This document is about a DUF3168 domain-containing protein from Comamonas.

Target sequence: MTVPFYRVAKASPAVLAVLGDPEPRIYPWGENDDEECAYPYVTFRTDLLPSNVLAGRACADEGQLSIDIWAQSDQSAKAVRDALRNAIELHCYINTIRDMGRDPSTRSYRISLDVSWWVRRT

Starting binder, a nanobody numbered sequentially from its first residue: QVQLQESGGGLVQAGGSLRLSCAASGNTSSILFIGWYRQAPGKEREFVAGIVGGGTYYADSVKGRFTISRDNAKNTVYLQMNSLKPEDTAVYYCAALLRGSIPLYWGQGTQVTVSS

In silico complex, binder last:
Amino acid sequence: MTVPFYRVAKASPAVLAVLGDPEPRIYPWGENDDEECAYPYVTFRTDLLPSNVLAGRACADEGQLSIDIWAQSDQSAKAVRDALRNAIELHCYINTIRDMGRDPSTRSYRISLDVSWWVRRT
Amino acid sequence: QVQLQESGGGLVQAGGSLRLSCAASGNTSSILFIGWYRQAPGKEREFVAGIVGGGTYYADSVKGRFTISRDNAKNTVYLQMNSLKPEDTAVYYCAALLRGSIPLYWGQGTQVTVSS
Repeated sequence: MTVPFYRVAKASPAVLAVLGDPEPRIYPWGENDDEECAYPYVTFRTDLLPSNVLAGRACADEGQLSIDIWAQSDQSAKAVRDALRNAIELHCYINTIRDMGRDPSTRSYRISLDVSWWVRRT
Repeated sequence: QVQLQESGGGLVQAGGSLRLSCAASGNTSSILFIGWYRQAPGKEREFVAGIVGGGTYYADSVKGRFTISRDNAKNTVYLQMNSLKPEDTAVYYCAALLRGSIPLYWGQGTQVTVSS
């Protein structure tokens, strides 16, 4: 069972504009550890939850998705946030969006999204 | 809904310049993305330049030669095309994505022809 975040995000013209076309700079957490990434870019981590008991026998699983946007300016970070939000909000519930500001050590701006994603089993 | 009307296309010699305009009307306050695509004969439509959140974005093939800008008072987006090459010959389309919408809205296109 996989949350289709990359596939859904890649289908958005706004995402392709801000993160790159045809292959947007969206990486699973850990896959970019040893390489320099061009800004802006996005990293994400997915945890699946067994949602069947709580959701009353739903035909879908719930995934928890932690998304981080990394950018060199506040404007760029917010443009990525808006593009991603528009691309995914019809497919999931956005629990929080946190503007983490400028990291003093890296001098990059970060915005974090926590998202609950429902994936149909069939 | 949004309507898009392109203008400014034409014939120009290589090395020349041309400025395209896209007038937007309708629900323009909800535009998340607005920009330009182009399609040469026998090829797929490709991204040229766009505006998201006040920032500008360009395909690698046009960086440094094309500049996109927007006049919000006129609801008009411009594509300034400099140092034109025959490879830039295409129909240029204005496109917009509205917040909460999945499909792009398209203009009718304007022909740009760059002669050698």

Every structure and every binding outcome described here is a computed prediction, and nothing has been measured in a laboratory.

The first round takes the starting design as the current lead. Once Leu32 to Asn, Tyr57 to Arg and Gly100 to Tyr are made together, the binder is predicted to grip the target far more loosely than the current lead does. In the lead, Leu32 in CDR1 lies against the target's Ala14, Asp82 and Asn86; Tyr57 in CDR2 covers Ala17 and Val18; and Gly100 in CDR3 gives a backbone hydrogen bond to Asn86. With the substitutions, the model cannot place any of the three new residues reliably. Putting polar Asn and charged Arg where the lead makes largely apolar contacts may be part of the trouble, but the three changes come together and none can be blamed alone. The starting design remains the current lead.

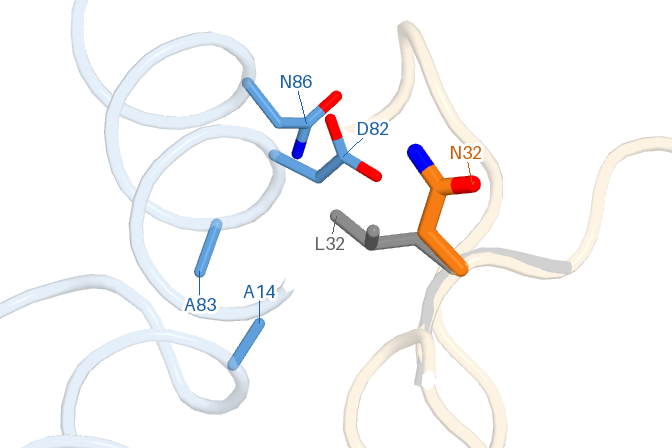
Close-up of Leu32 to Asn, laid onto the earlier design's pose, with the old side chain in gray, the new one in orange and the target's Ala14, Asp82, Ala83 and Asn86 in blue. Here and below, any dashes link polar atoms that lie close in one sampled model; the text follows the consensus of the predictions, so the two can differ.

The next round makes one substitution, in CDR1. The model says Phe33 to Trp greatly weakens the interface with the target. Phe33 rests on the target's Ala14 and Ala17, two small residues on a helix. Trp is also aromatic and apolar, yet its position in the complex cannot be predicted with any certainty. A likely reason is size: the larger ring system may not fit in the space that Phe occupies. The lead is unchanged.

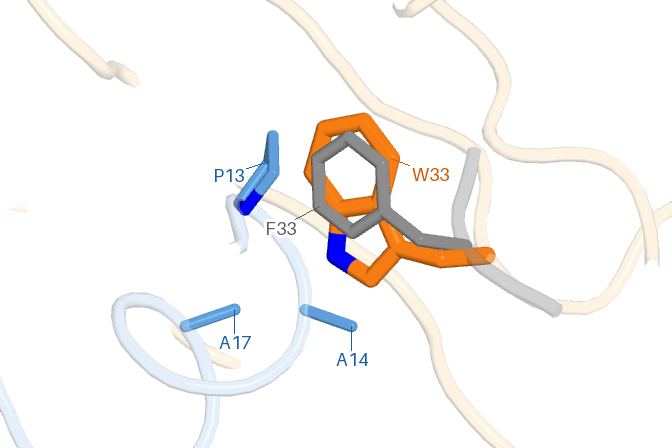
Close-up of Phe33 to Trp, laid onto the earlier design's pose, beside the target's Pro13, Ala14 and Ala17.

Attention moves to CDR2. What the Tyr57 to Phe variant does to binding, relative to the current lead, is improve it, according to the prediction. Tyr57 sits against the target's Ala17 and Val18; Phe57 keeps both contacts and adds Ala79. The only chemical difference is the lost hydroxyl group, and a purely apolar ring probably suits these apolar neighbors better. The gain has a cost, since Leu32, Phe33 and Val52 all lose their contact with Ala14. This variant becomes the current lead.

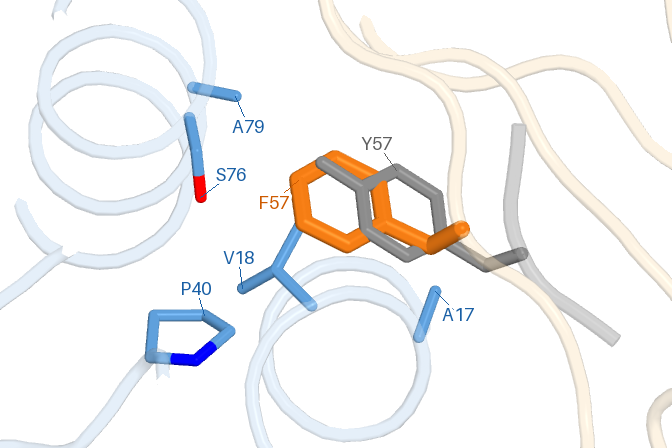
Close-up of Tyr57 to Phe, with the target's Ala17, Val18, Pro40, Ser76 and Ala79.

With Phe57 in place, an earlier CDR1 substitution is tried again. It is through Phe33 to Trp that the binder is modified, and its predicted affinity for the target falls steeply. In this lead Phe33 touches only the target's Ala17, having given up Ala14, but the lighter contact does not make Trp any more acceptable. Once more the modelled complex offers no dependable placement for it. Excess bulk remains the plausible explanation, now against two different backgrounds. The lead stays as it is.

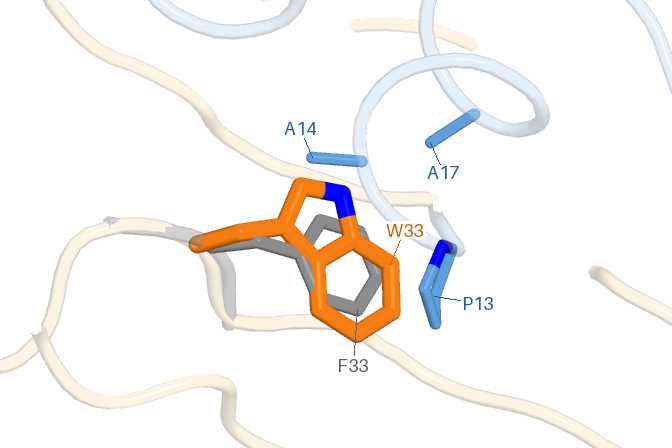
Close-up of Phe33 to Trp in the Phe57 background, laid onto the earlier design's pose, near the target's Pro13, Ala14 and Ala17.

This round returns to position 57. Once Phe57 to His is made, the binder is predicted to grip the target much more loosely than the current lead does. Phe57 lies across the target's Ala17, Val18 and Ala79, all apolar. His is also a ring, but a polar one, and the model has no trustworthy position for it. The likely problem is polarity: His would have to give up water to sit among these neighbors. Phe57 is retained.

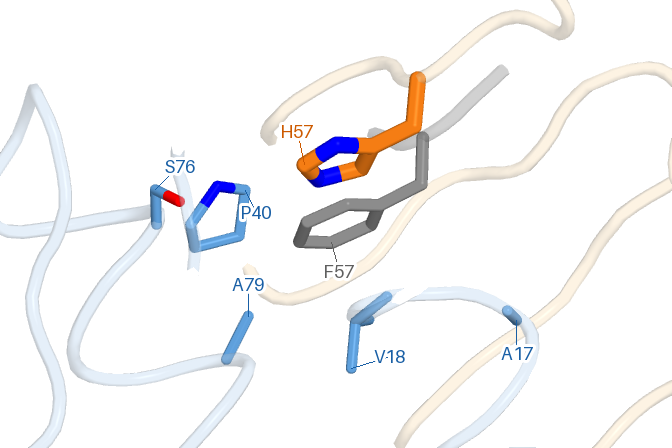
Close-up of Phe57 to His, with the target's Ala17, Val18, Pro40, Ser76 and Ala79.

CDR3 is next. The model says Ile102 to Gln leaves the interface with the target essentially intact. In the starting design Ile102 leans on the target's Leu90, but in the current lead it has no lasting contact with the target, and Gln102 has none either. Exchanging an apolar side chain for a polar one probably matters little where neither meets the target. With nothing gained, the lead does not change.

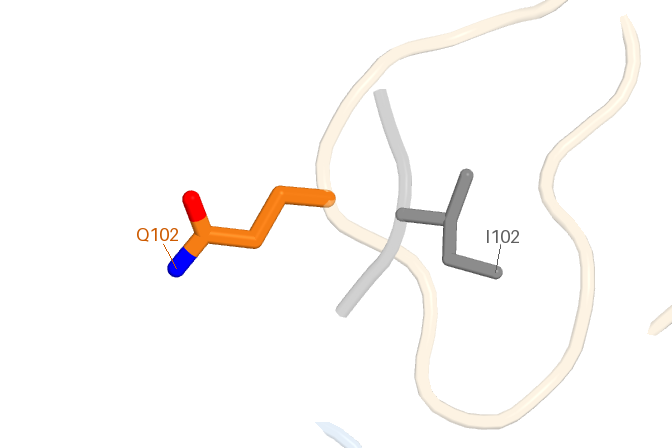
Close-up of Ile102 to Gln, with no target residue near enough to be drawn.

Two positions further along CDR3, what the Leu104 to Tyr variant does to binding, relative to the current lead, is reduce it severely, by the model's estimate. Leu104 has a single contact, with the target's Pro13. Tyr could in principle stack on a proline, but here the model cannot settle where it goes. Its greater size, its hydroxyl group or both may be at fault, and the contacts do not tell these apart. Leu104 stays.

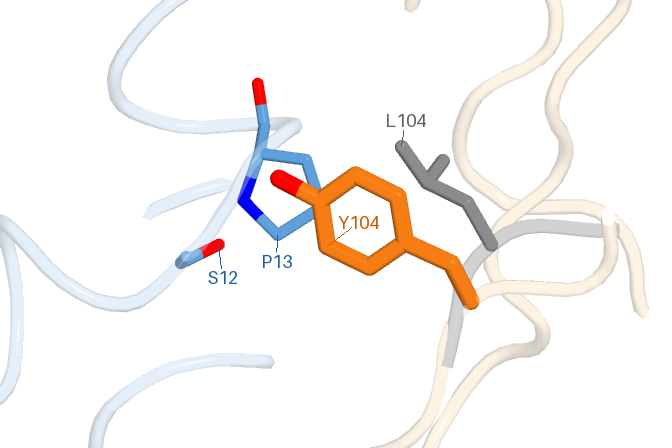
Close-up of Leu104 to Tyr, with the target's Ser12 and Pro13.

Back in CDR2, it is through Val52 to Tyr that the binder is modified, and its predicted affinity for the target drops a long way. Val52 is a compact side chain set against the target's Val18 and Ala79. Tyr52 is much larger and carries a hydroxyl group, and its pose is left unresolved. Lack of room is a reasonable inference, although this substitution alters polarity as well as size. The lead keeps Val52.

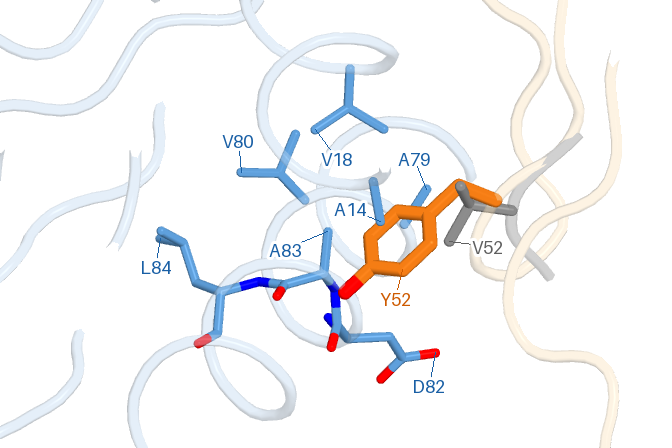
Close-up of Val52 to Tyr, laid onto the earlier design's pose, with the target's Ala14, Val18, Ala79, Val80, Asp82, Ala83 and Leu84.

The same position is tested with a ring that has no hydroxyl group. Once Val52 to Phe is made, the binder is predicted to grip the target far more loosely than the current lead does. Val52's contacts with the target's Val18 and Ala79 are again replaced by a side chain whose location is uncertain. Because Phe is fully apolar, polarity cannot account for this result, which makes size the likelier obstacle. Val52 is kept.

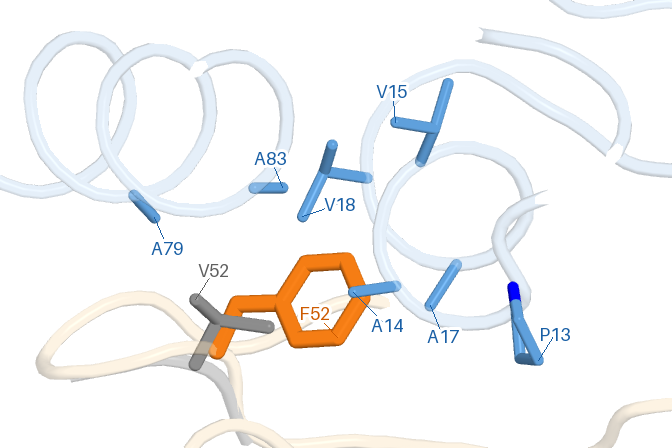
Close-up of Val52 to Phe, laid onto the earlier design's pose, with the target's Pro13, Ala14, Val15, Ala17, Val18, Ala79 and Ala83.

In CDR3, the model says Ser101 to Gln leaves the interface with the target much as it was. Ser101 only grazes the target's Asn86, and Gln101, though longer, does no more. Both side chains are polar and uncharged, so a similar result is unsurprising: the extra length finds no new partner. The substitution is not carried forward.

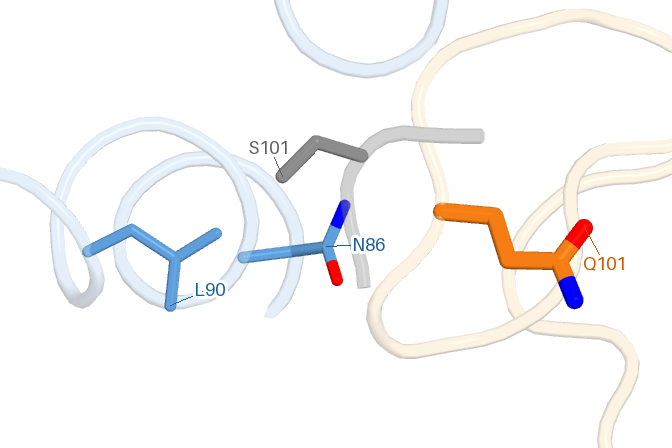
Close-up of Ser101 to Gln, with the target's Asn86 and Leu90.

Position 33 in CDR1 now receives a smaller side chain. What the Phe33 to Leu variant does to binding, relative to the current lead, is improve it, the prediction suggests. Phe33 touches only the target's Ala17, whereas Leu33 reaches Pro13, Ala14 and Ala17. Neighboring Leu32 also recovers its contact with Ala14. Leu is apolar but smaller than Phe, and this probably lets the two surfaces come together more closely. The variant, carrying Leu33 and Phe57, is the new current lead.

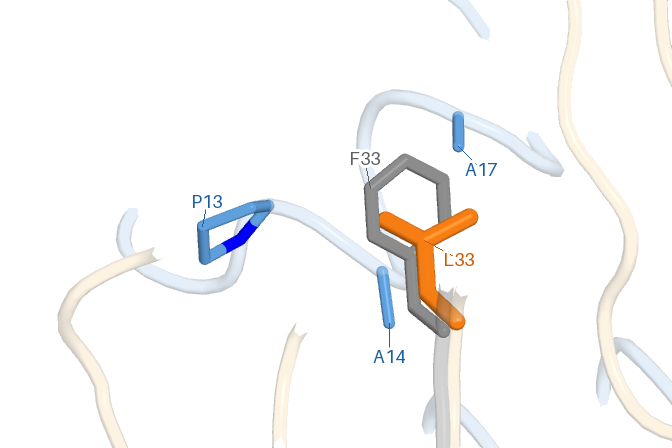
Close-up of Phe33 to Leu, with the target's Pro13, Ala14 and Ala17.

Three substitutions follow at once, two in CDR2 and one in CDR3. It is through Gly55 to Ile, Phe57 to Trp and Gly100 to Tyr that the binder is modified, and its predicted affinity for the target falls drastically. Beforehand, Gly55 just brushes the target's Gln75, Phe57 covers Ala17, Val18 and Ala79, and Gly100 supplies its backbone hydrogen bond to Asn86. Afterward, none of the three has a position the model can vouch for. All three add bulk, which may be too much for the site, but the round cannot show which one does the harm. The lead stands.

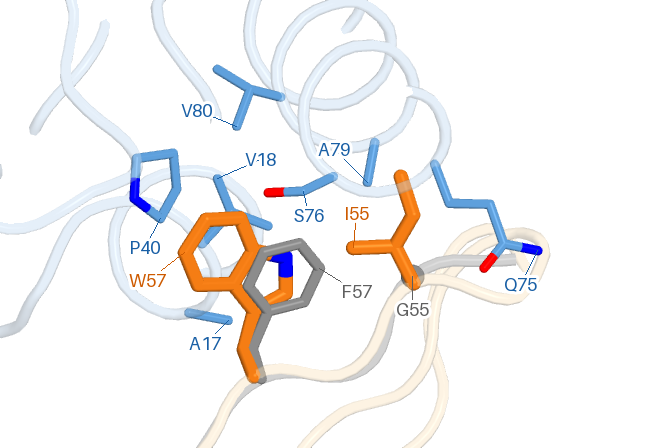
Close-up of Phe57 to Trp and Gly55 to Ile, laid onto the earlier design's pose, with the target's Ala17, Val18, Pro40, Gln75, Ser76, Ala79 and Val80.

Another triple substitution covers CDR2 and CDR3. Once Gly53 to Ser, Gly55 to Val and Pro103 to Glu are made, the binder is predicted to grip the target more tightly than the current lead does. Gly53 has no steady contact; Ser53 rests on the target's Ala79 and hydrogen-bonds to Asp82. Gly55 hardly meets Gln75; Val55 sits firmly against Gln75 and Ala79. Position 103 makes no lasting contact before or after. Elsewhere, framework Phe47 gains contact with Asp21, including a backbone hydrogen bond, and Leu97 reaches Pro13. The new CDR2 side chains plausibly help by filling space that glycine leaves empty, though the three effects are not separated. All three are carried forward in the new current lead.

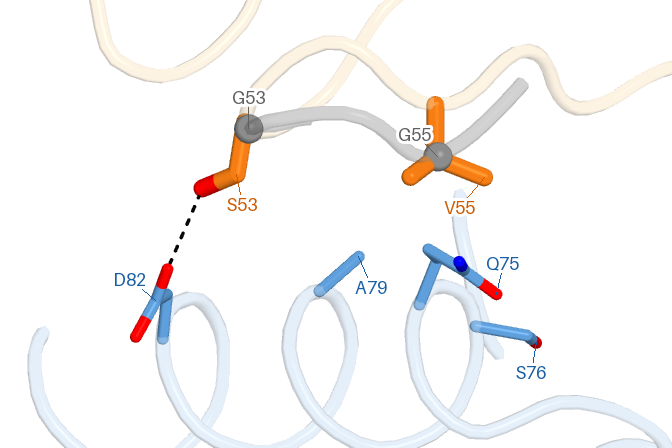
Close-up of Gly55 to Val and Gly53 to Ser, with the target's Gln75, Ser76, Ala79 and Asp82.

Position 57 is revisited with an apolar side chain that has no ring. The model says Phe57 to Leu leaves the interface with the target about as strong as before. Phe57 now touches the target's Ala17, Val18, Pro40 and Ala79; Leu57 keeps only Ala17 and Val18. Leu33 also loses Ala17, and Phe47 loses its contacts with Asp21. Leu's apolar character may preserve what matters most here, but the contacts alone do not explain why so many losses cost so little. Phe57 remains in the lead.

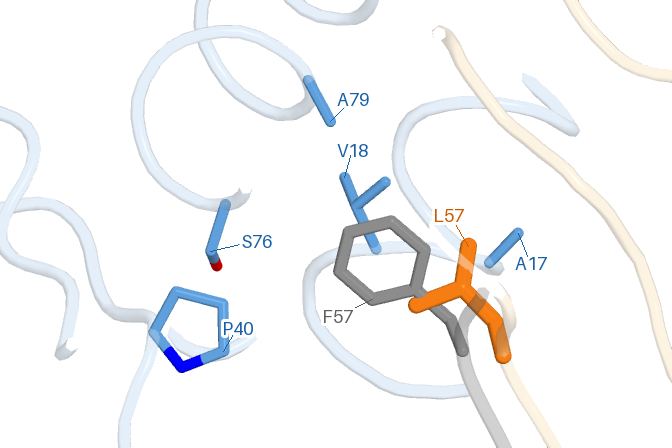
Close-up of Phe57 to Leu, with the target's Ala17, Val18, Pro40, Ser76 and Ala79.

What the Ser101 to Asn variant does to binding, relative to the current lead, is essentially nothing, as far as the model can tell. In this lead, Ser101 in CDR3 makes a backbone hydrogen bond to the target's Asn86, and Asn101 makes the same one. Since the bond comes from the backbone, changing the side chain would not be expected to remove it. Phe47's backbone hydrogen bond to Asp21 and Leu97's contact with Pro13 do disappear, without visible effect on the outcome. Ser101 stays.

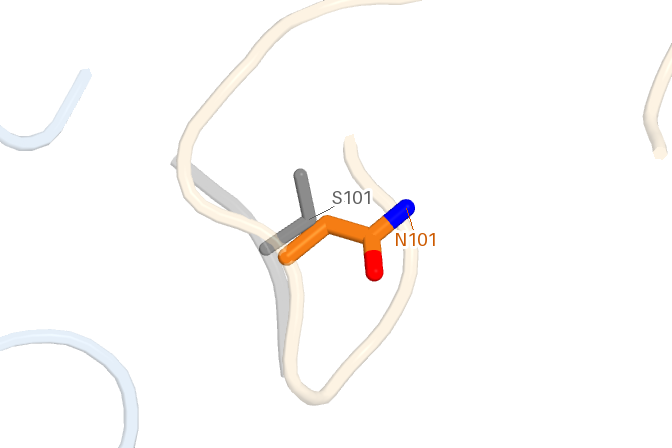
Close-up of Ser101 to Asn, with no target residue near enough to be drawn.

The next round spans all three CDRs. It is through Leu33 to Phe, Ser53 to Asn and Gly100 to Asn that the binder is modified, and its predicted affinity for the target falls. Phe33 keeps the target's Ala17 but loses Pro13. Asn53 retains both Ala79 and the hydrogen bond to Asp82, and Asn100 retains the backbone hydrogen bond to Asn86. Phe47's backbone hydrogen bond to Asp21 and Ile102's contact with Ser12 are lost too. The narrower reach of Phe33 fits the decline, but the substitutions are combined, so this is only a suggestion. The lead is unchanged.

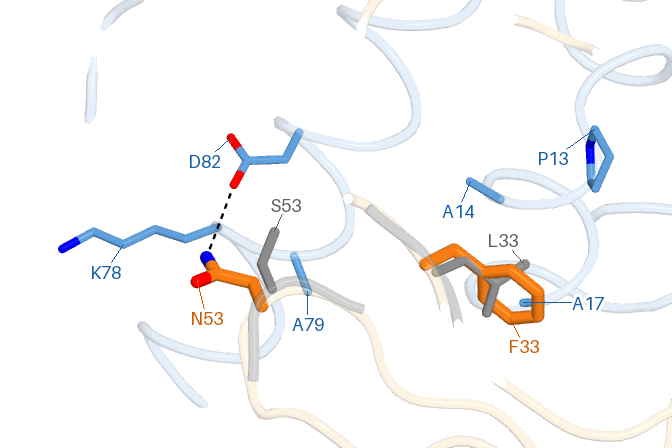
Close-up of Ser53 to Asn and Leu33 to Phe, with the target's Pro13, Ala14, Ala17, Lys78, Ala79 and Asp82.

Larger rings are tried together in this round. Once Val52 to Phe, Phe57 to Trp and Gly100 to His are made, the binder is predicted to grip the target far more loosely than the current lead does. Phe52 actually touches more of the target than Val52, adding Ala14, Asp82 and Ala83 to Val18 and Ala79. Trp57 holds Val18, Pro40 and Ala79 and gains Ser76, but gives up Ala17. His100 loses the backbone hydrogen bond to Asn86, while Leu32, Val55 and Ile102 each lose a contact. Crowding may outweigh the added touches, though no single substitution can be held responsible. The lead holds.

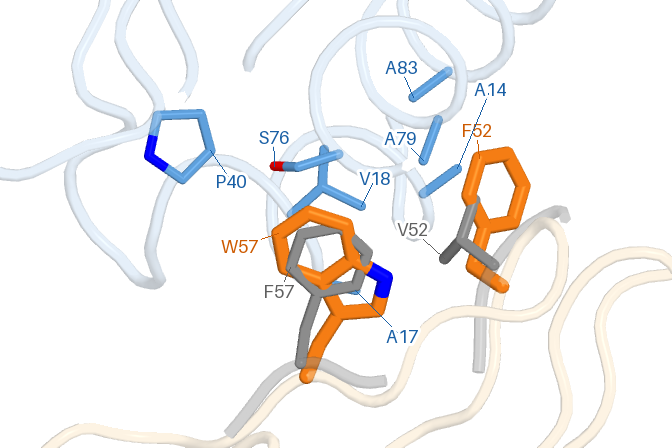
Close-up of Phe57 to Trp and Val52 to Phe, with the target's Ala14, Ala17, Val18, Pro40, Ser76, Ala79 and Ala83.

A single substitution in CDR2 follows. The model says Ser53 to Pro greatly weakens the interface with the target. Ser53 lies on the target's Ala79 and hydrogen-bonds to Asp82; Pro53 has no placement that can be relied on. The proline side chain has no polar group with which to hydrogen-bond, so losing the link to Asp82 is a likely part of the cost. Ser53 is kept, and the lead stays as it was.

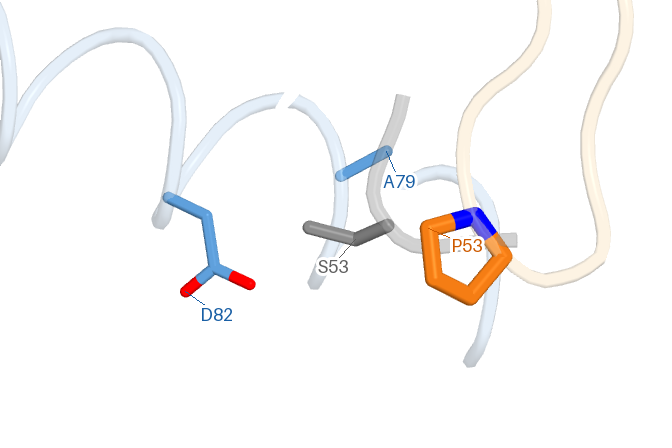
Close-up of Ser53 to Pro, with the target's Ala79 and Asp82.

The best design overall is therefore the lead set by the Ser53, Val55 and Glu103 round, which also carries Leu33 and Phe57. It is predicted to bind far better than the starting design, and its modelled interface is a confident one.

Best design: QVQLQESGGGLVQAGGSLRLSCAASGNTSSILLIGWYRQAPGKEREFVAGIVSGVTFYADSVKGRFTISRDNAKNTVYLQMNSLKPEDTAVYYCAALLRGSIELYWGQGTQVTVSS

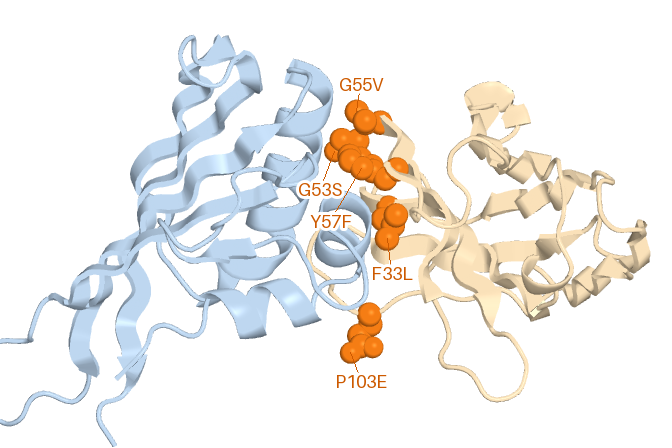
The whole final complex, with the target in pale blue, the binder in pale orange and the side chains that differ from the start as orange spheres.

What this target seems to want is a closely fitted, mostly apolar surface against its helices, with a few well-placed hydrogen bonds at the edge. At binder position 57, the predictions favor an apolar side chain of moderate size: Phe does better than Tyr, Leu about equals Phe, and His fares badly. Arg and Trp appear there only in failing combinations, so the case against them is less certain. Position 33 favors Leu over Phe, and Trp fails twice. Position 52 favors compact Val, since both Phe and Tyr are strongly disfavored, and Leu104 is better left alone than changed to Tyr.

Near the target's Ala79 and Asp82, a small polar residue at position 53 looks useful. Ser can hydrogen-bond to Asp82, and Pro in its place is costly. Asn keeps that bond, but it is tested only within a weaker combination. Val55 adds contact with Gln75 and Ala79, although its benefit is never separated from that of Ser53 and Glu103.

In CDR3, the backbone hydrogen bonds from positions 100 and 101 to the target's Asn86 appear worth keeping. Gly100 is the cautious choice, because every replacement tried there belongs to a losing combination, though none is tested alone. Position 101 tolerates Ser, Gln or Asn, and position 102 accepted Gln in an earlier lead, so neither side chain seems decisive. Above all, the predictions advise against adding bulk simply to gain contacts: a larger side chain can touch more of the target and still belong to a design that is expected to bind much less well.